Target, an acylphosphatase from Planctomycetota: MIFLPPENEYSAGLPNNAEYIILMAKVNSMTIAKHIVFCGYVQGVGFRFTAKNIAKRYDLKGFVRNLEDGKVEMRLQGEPEDIDDCIEDLKESFTIRKVEIEDADVNTSYEDFGIAF

Starting design, a 93-residue minibinder: MKIDKKGLSPNERIIADGLEEIYDEALATYKAHGGKLSLEEFKKGYIDIGQDFANYAVFFFPPEKREKAFEEIMKRVREDAEKLVKELEKLKQ

Predicted structure:
């Protein structure tokens, strides 16, 4: 029952293997982390609270923080599609001229999303 | 901080919840990392976050009410900042 793929909910020509492949795809739909920097009219305009509200709605972890150069940095940790949707929602809500995105290592100590000082 | 929410409109409850969260998170942040910022620096950061909240929160109001709503929220943010500083001063004693 364990690591064998004996139970094929989806017997499309490969009994047991199709269910295993679907299960492995579900397991591989995993948490990732991104570090994002937003450039534009993003400080003093409600960006951080909007980002917090959106990130929590998508069940994303991390933080958002103003940078001294007028940019905003953000860490988003969660499902890749949810991260993309969060970024797109912010781009629809604010005048953002540039978004810089880098991969980051997942850090399980992030249990929520908050505004950092 | 605890704000009495009895009788508040839905929009007023959203504001009260946000103000409570800002205050509680600021107090917790100071206790966890204490002393690394002066109380003046911490107060400035608090007011900065409160301004961001105010700009976010005014969109729960009709456009004609947003300027007044912003002013009222910021008045409360500044009052809460003073309360926070006094609370932190007591913790240092």

The site comprised the target's G44–G46 loop, the helix that follows it (F47, R48, F49, T50, K52 and N53), the strand residue N66, and the C-terminal stretch from G114 to F117. The binder faced it mainly with its first and second helices. No structure or outcome described here was measured in an experiment; all are computational predictions. Each trial was made on the working design, the best one so far, and compared with it.

Trial 1 introduced E21I+I22R into helix 1, and the modelled interaction became much weaker. The binder's E21 had formed a salt bridge with target K52, while I22 had rested against target F49. The variant could not be placed on the target with confidence, so its new contacts were unknown. The pair removed an acid near a lysine and put a positive charge where a hydrophobic side chain had met an aromatic ring. Either change could have contributed.

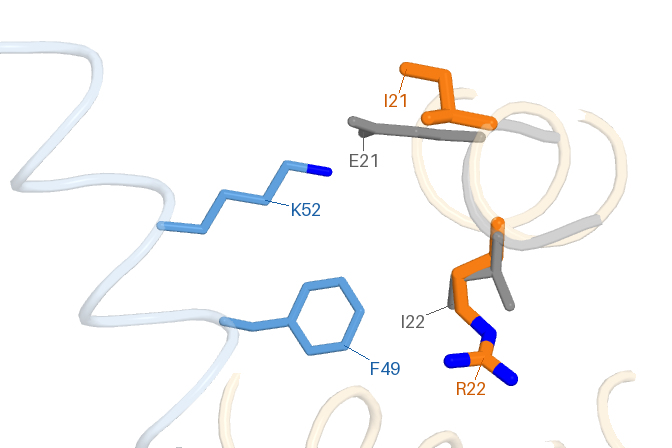
E21I+I22R overlaid on the earlier pose near target F49 and K52, with old side chains in gray, new ones in orange and target residues in blue. Dashes in these pictures mark polar contacts in a single prediction; only those that persist from model to model count as bonds in the text.

In trial 2, D48Q in helix 2 greatly weakened the predicted interaction. The binder's D48 had held target R48 through both a salt bridge and a backbone hydrogen bond, and the variant had no reliable pose. Glutamine can still form hydrogen bonds, but it is longer and uncharged, which suggested that polarity alone could not replace the aspartate's pairing with the arginine.

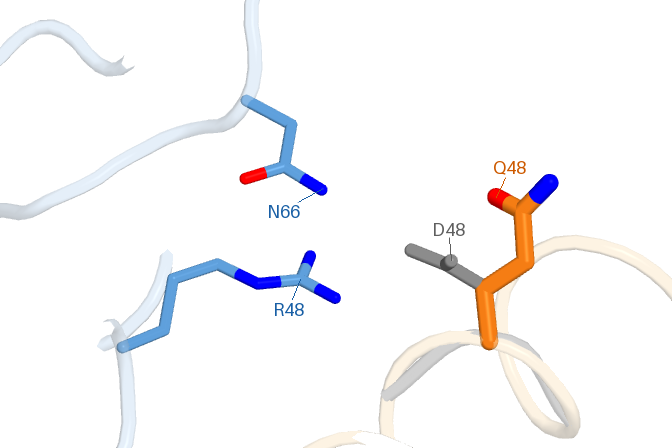
D48Q overlaid on the earlier pose, with target R48 and N66.

Trial 3 tested F42V, and the computed interaction stayed about the same. The binder's F42, in helix 2, had lain against target F117, whereas the smaller valine made no consistent contact with the target. That aromatic contact appeared dispensable, perhaps because the binder's A26 and I49 also met the same ring. The substitution was not kept.

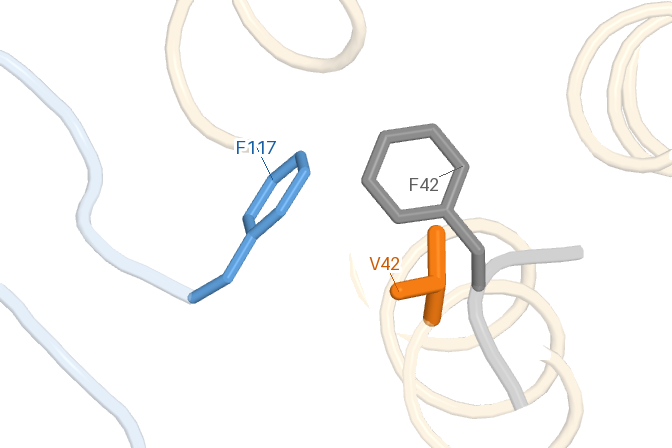
F42V and target F117.

A26V, in trial 4, left the modelled interaction essentially unchanged. Alanine and valine at this helix 1 position both touched target F117. There was evidently room for a somewhat larger nonpolar side chain, but the extra bulk found no new partner, and the working design retained A26.

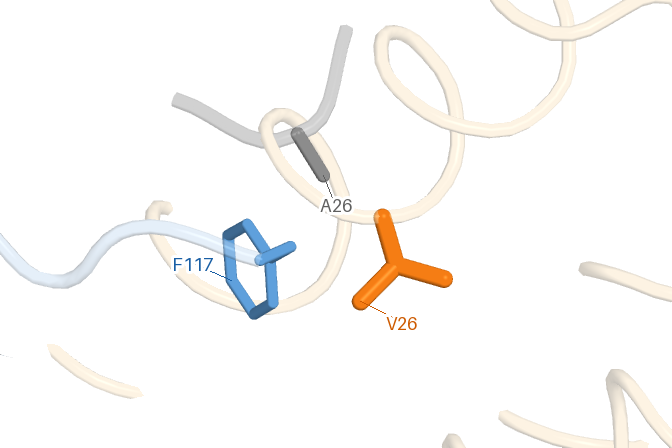
A26V beside target F117.

Trial 5 combined D52W+N55G, and the predicted interaction was far weaker. The binder's D52 had hydrogen-bonded to the target backbone at G46, F47, R48 and F49, nestled against that segment, and formed a salt bridge with R48. Backbone NH groups at the start of a helix lack partners within the helix, making this a natural place for a carboxylate. The binder's N55 had hydrogen-bonded to the backbone of target G44 and touched V45.

No dependable pose emerged for the variant. Tryptophan could not reproduce the carboxylate's bonding, and glycine both removed a side chain and would tend to loosen helix 2, but their effects were not separated.

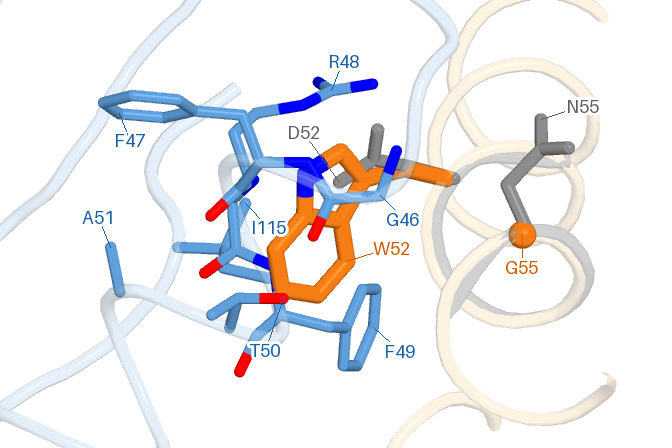
D52W+N55G overlaid on the earlier pose, with the target segment from G46 to A51 and I115.

With D52Y+Y56A in trial 6, the modelled interaction again fell sharply. A bulky, neutral ring replaced the binder's aspartate at the start of the target helix. One turn further along helix 2, Y56, which had covered target F49 and T50, was cut back to a methyl group. The binder's placement became uncertain, plausibly because it had given up polar anchoring and nonpolar surface together.

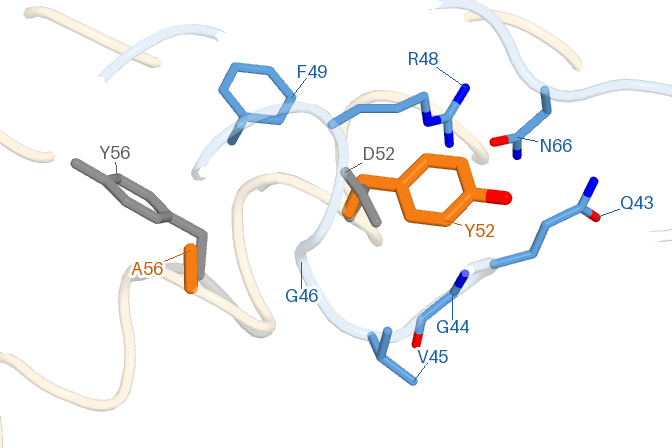
D52Y+Y56A overlaid on the earlier pose, with target Q43 to G46, R48, F49 and N66.

Trial 7, E25G+D48L, produced a much weaker computed interaction. The binder's E25 in helix 1 had paired with target K52, and D48 with target R48, so the substitutions took an acidic partner from each of these basic residues. The variant lacked a trustworthy pose. The result agreed with the sensitivity of D48 seen in trial 2, but could not show what E25G cost by itself.

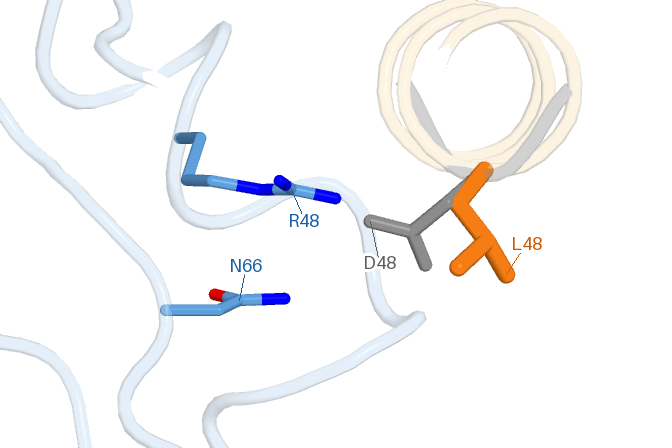
D48L from trial 7 overlaid on the earlier pose, with target R48 and N66.

Trial 8 paired E21Q+Q51L, with no appreciable change in the predicted interaction. The binder's Q21 formed a hydrogen bond to target K52 in place of the glutamate's salt bridge. At position 51 in helix 2, glutamine and leucine alike only grazed target G44. A neutral polar partner for the lysine therefore seemed acceptable at position 21, at least in this combination. Neither substitution was carried forward.

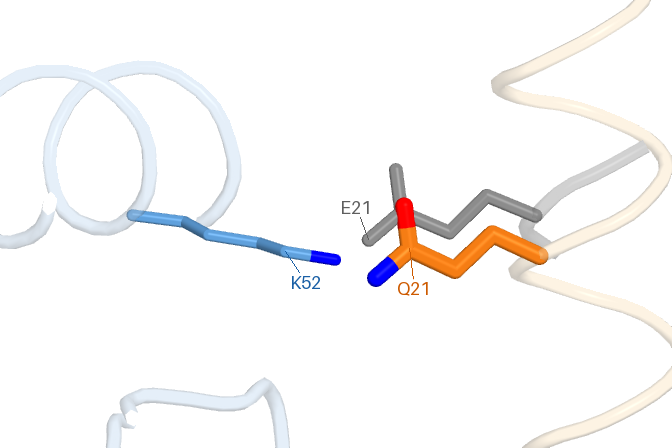
E21Q from trial 8 and target K52.

In trial 9, N55V+Y56N made the modelled interaction far weaker. Valine could not form the side-chain hydrogen bond that the binder's N55 had offered the backbone of target G44. Asparagine at 56 was much smaller and more polar than the tyrosine that had lain over target F49 and T50. With no reliable pose and both neighbours changed at once, this trial alone could not assign the loss.

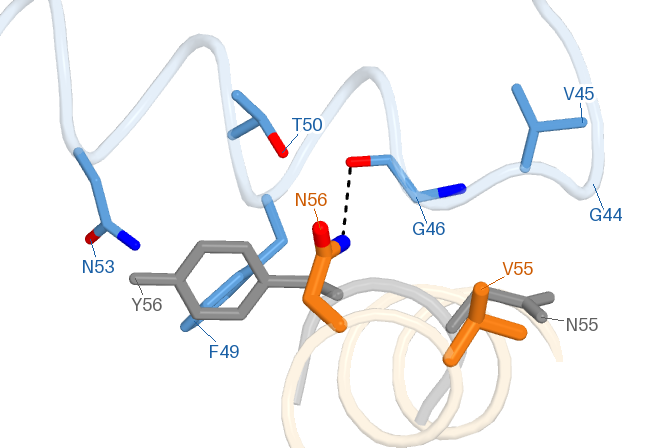
N55V+Y56N with target G44 to G46, F49, T50 and N53.

Trial 10 made the single substitution D52L, and the predicted interaction weakened greatly. Leucine is branched much like aspartate, but can neither accept hydrogen bonds from the target's G46–F49 backbone nor pair with R48. The binder no longer settled into a convincing position. Since nothing else had changed, this was direct evidence that position 52 mattered, most likely through its carboxylate.

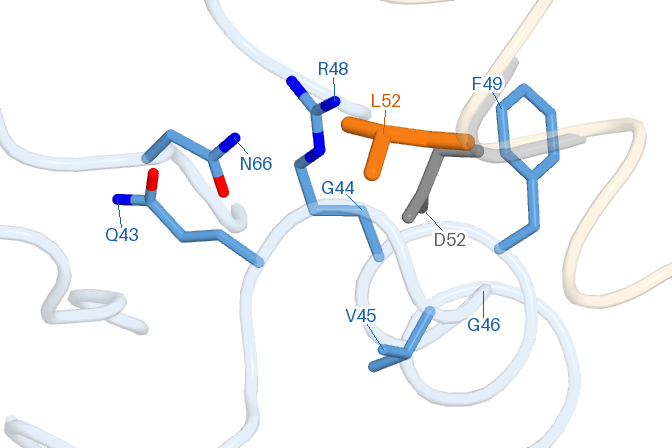
D52L overlaid on the earlier pose, with target Q43 to G46, R48, F49 and N66.

F42N+D52L followed in trial 11 and also gave a far weaker modelled interaction. The binder lost the ring that had met target F117 along with the aspartate that had capped the target helix, and its pose was again uncertain. D52L had been enough for a large loss on its own, so little could be learned about asparagine at 42, except that it did not rescue the variant.

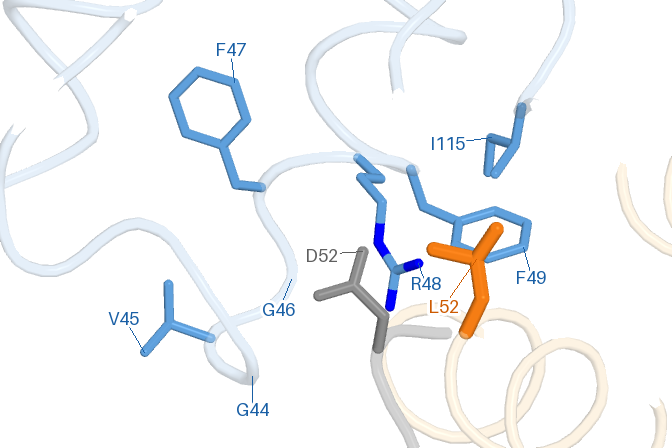
D52L from trial 11 overlaid on the earlier pose, with target G44 to F49 and I115.

Trial 12 placed I49P in helix 2, and the computed interaction got weaker. The binder's I49 had sat among target F49, I115 and F117, whereas proline reached only F117. Nearby, the binder's D48 lost its backbone hydrogen bond to target R48, and E25 exchanged its salt bridge with target K52 for contact with F117. Proline probably filled the hydrophobic patch less well and, lacking a backbone NH, may also have distorted the helix.

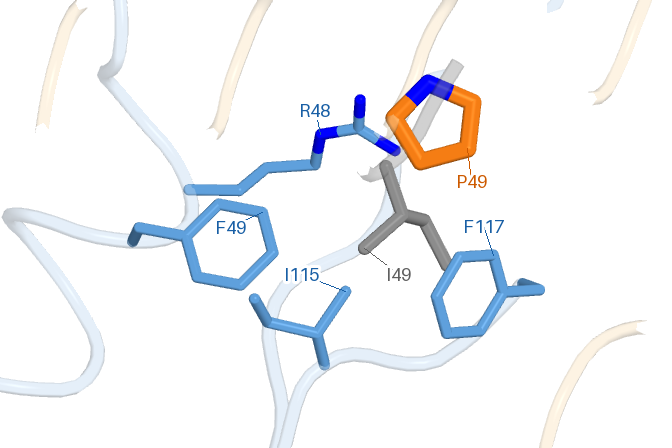
I49P with target R48, F49, I115 and F117.

A large drop in the predicted interaction accompanied Y56T in trial 13. The binder's tyrosine had spread over target F49 and T50, and the threonine variant had no well-defined pose. Threonine retains a hydroxyl but has neither the reach nor the flat face of the ring. The size and aromatic surface of Y56 thus appeared important, consistent with the losses in the pairs containing Y56A and Y56N.

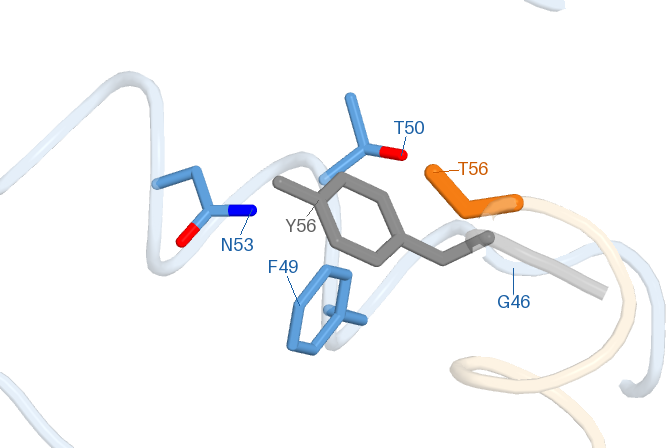
Y56T with target G46, F49, T50 and N53.

Trial 14 tested I49S, which weakened the modelled interaction. A small polar side chain replaced the binder's isoleucine among target F49, I115 and F117, and the resulting placement was too uncertain to yield new contacts. Since serine and proline both fared worse here, the simplest shared explanation was a loss of hydrophobic filling, whatever proline had additionally done to the backbone.

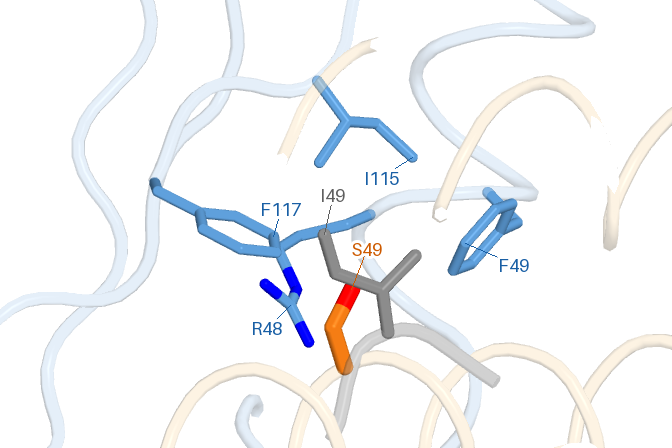
I49S with target R48, F49, I115 and F117.

In trial 15, T29I made no real difference to the predicted interaction. The binder's T29 in helix 1 had only brushed target F117, and isoleucine made fuller contact with it. As with A26V, adding nonpolar bulk beside this ring brought no evident benefit, so T29 stayed.

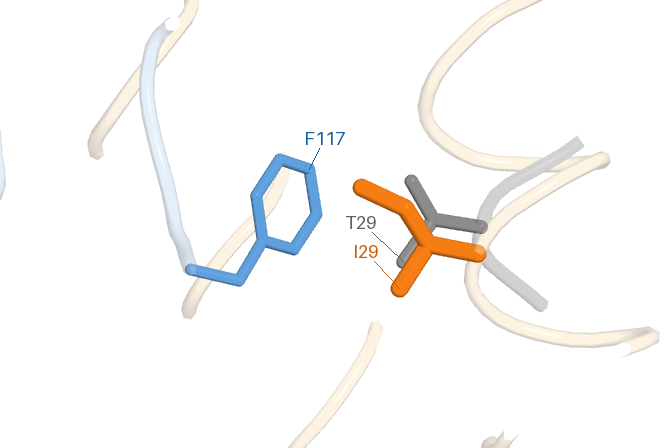
T29I beside target F117.

Trial 16 joined F53A+Y56T, and the computed interaction was much weaker. The binder's F53 and Y56, about a turn apart on helix 2, had both leaned on target F49, with Y56 also reaching T50. Removing both rings left no credible pose. Because Y56T alone had already caused a large loss, the separate importance of F53 remained unresolved.

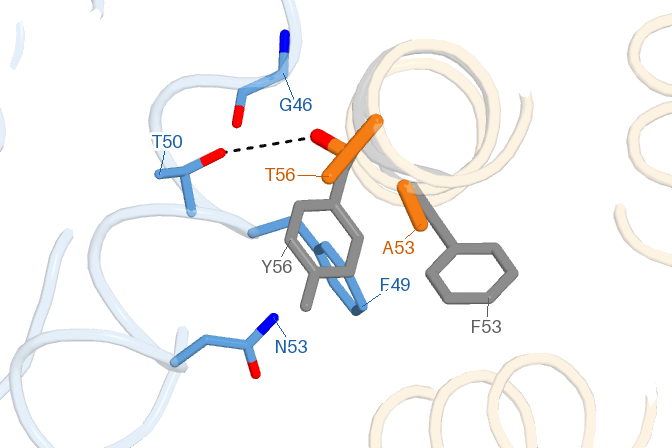
F53A+Y56T with target G46, F49, T50 and N53.

Trial 17 made N55V alone, and the modelled interaction got stronger. The binder's asparagine had hydrogen-bonded to the backbone of target G44 and touched V45. Valine gave up the hydrogen bond but lay against both V45 and G46. A compact nonpolar side chain seemed to suit this loop better, perhaps because it is less costly to remove from water than an amide. The result also pointed to Y56N as the likely source of the loss in trial 9. N55V entered the working design.

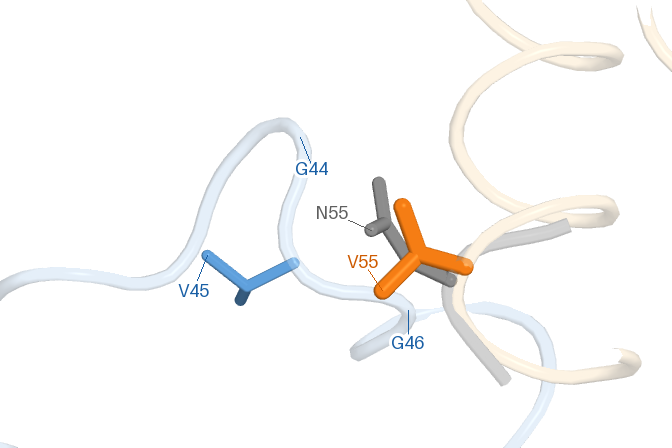
N55V with target G44, V45 and G46.

In trial 18, E25D on the N55V background made the predicted interaction much stronger. Although the binder's E25 had paired with target K52 in the starting design, it had no persistent target contact in the working design. Aspartate formed that salt bridge, fitted against target G114 and I115, and hydrogen-bonded to the I115 backbone. With the same charge and one methylene fewer, it apparently held its carboxylate where it could serve both the lysine and the C-terminal stretch.

Other contacts shifted too. The binder's E21 came against target F49, and its loop residue L37 reached target F117. The binder's D52 exchanged a hydrogen bond to the backbone of target V45 for one to the backbone of F49, while ceasing to pack against F49. Some of the gain may have come from this wider adjustment. E25D was kept alongside N55V.

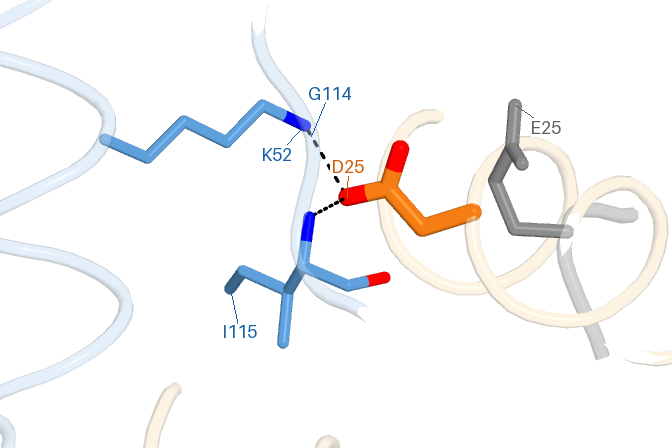
E25D with target K52, G114 and I115.

Trial 19 added S9T+L84F, and the modelled interaction became stronger. Neither position, 9 in a binder loop or 84 in helix 3, made sustained contact with the target before or after. The only contact change was that the binder's F42 no longer met target F117, so the contacts did not explain the gain. An effect on the binder's own fold was possible, but neither substitution was tested alone. Both were retained.

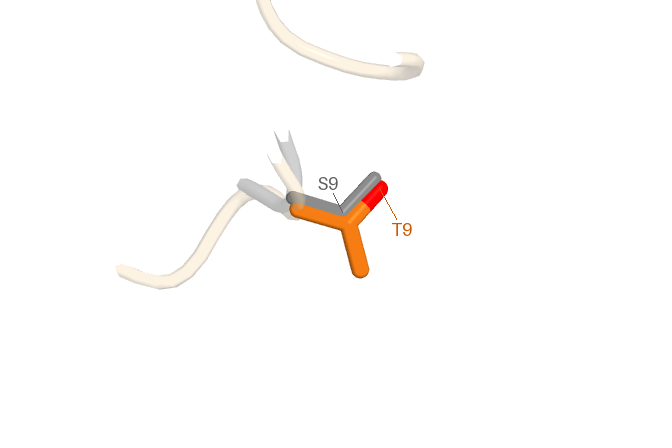
S9T from trial 19, with no target residue close enough to be drawn.

The best design overall carried S9T+E25D+N55V+L84F. Its interface was predicted with confidence, and its modelled interaction was far stronger than that of the starting design.

Final design: MKIDKKGLTPNERIIADGLEEIYDDALATYKAHGGKLSLEEFKKGYIDIGQDFAVYAVFFFPPEKREKAFEEIMKRVREDAEKFVKELEKLKQ

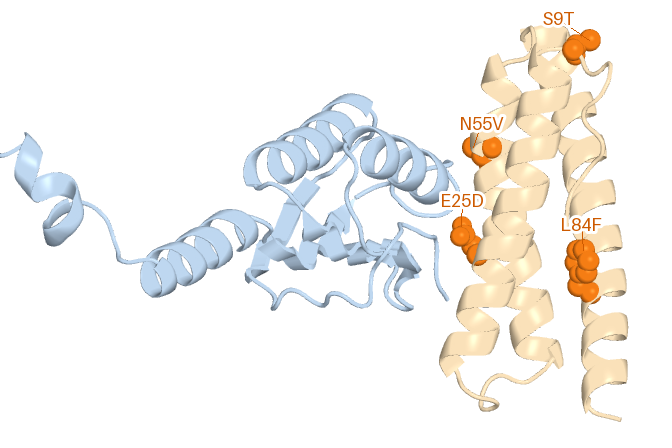
The whole final complex, with the target in pale blue, the binder in pale orange and the side chains that differ from the start as orange spheres.

Against this target, the predictions favored well-placed aspartates around a hydrophobic centre. On the binder, D52 met the backbone at the start of the target helix and, together with D48, paired with target R48. The short acid D25 linked target K52 to the I115 backbone. The binder's E21 also paired with K52, although glutamine appeared tolerable there.

For the nonpolar surface, the predictions favored a large aromatic residue at binder position 56, where tyrosine covered target F49 and T50 and, in the final design, hydrogen-bonded to N53. They also favored a branched hydrophobe at 49 against target I115 and F117, and valine at 55 against target V45 and G46. The binder's I22 and F53 lay against target F49 as well, but were never changed alone.

The changes to avoid, by these predictions, were replacing the binder's D48 or D52 with uncharged residues, shrinking Y56, and putting serine or proline at 49. Around target F117, extra bulk at binder positions 26 or 29 and a smaller side chain at 42 made little computed difference.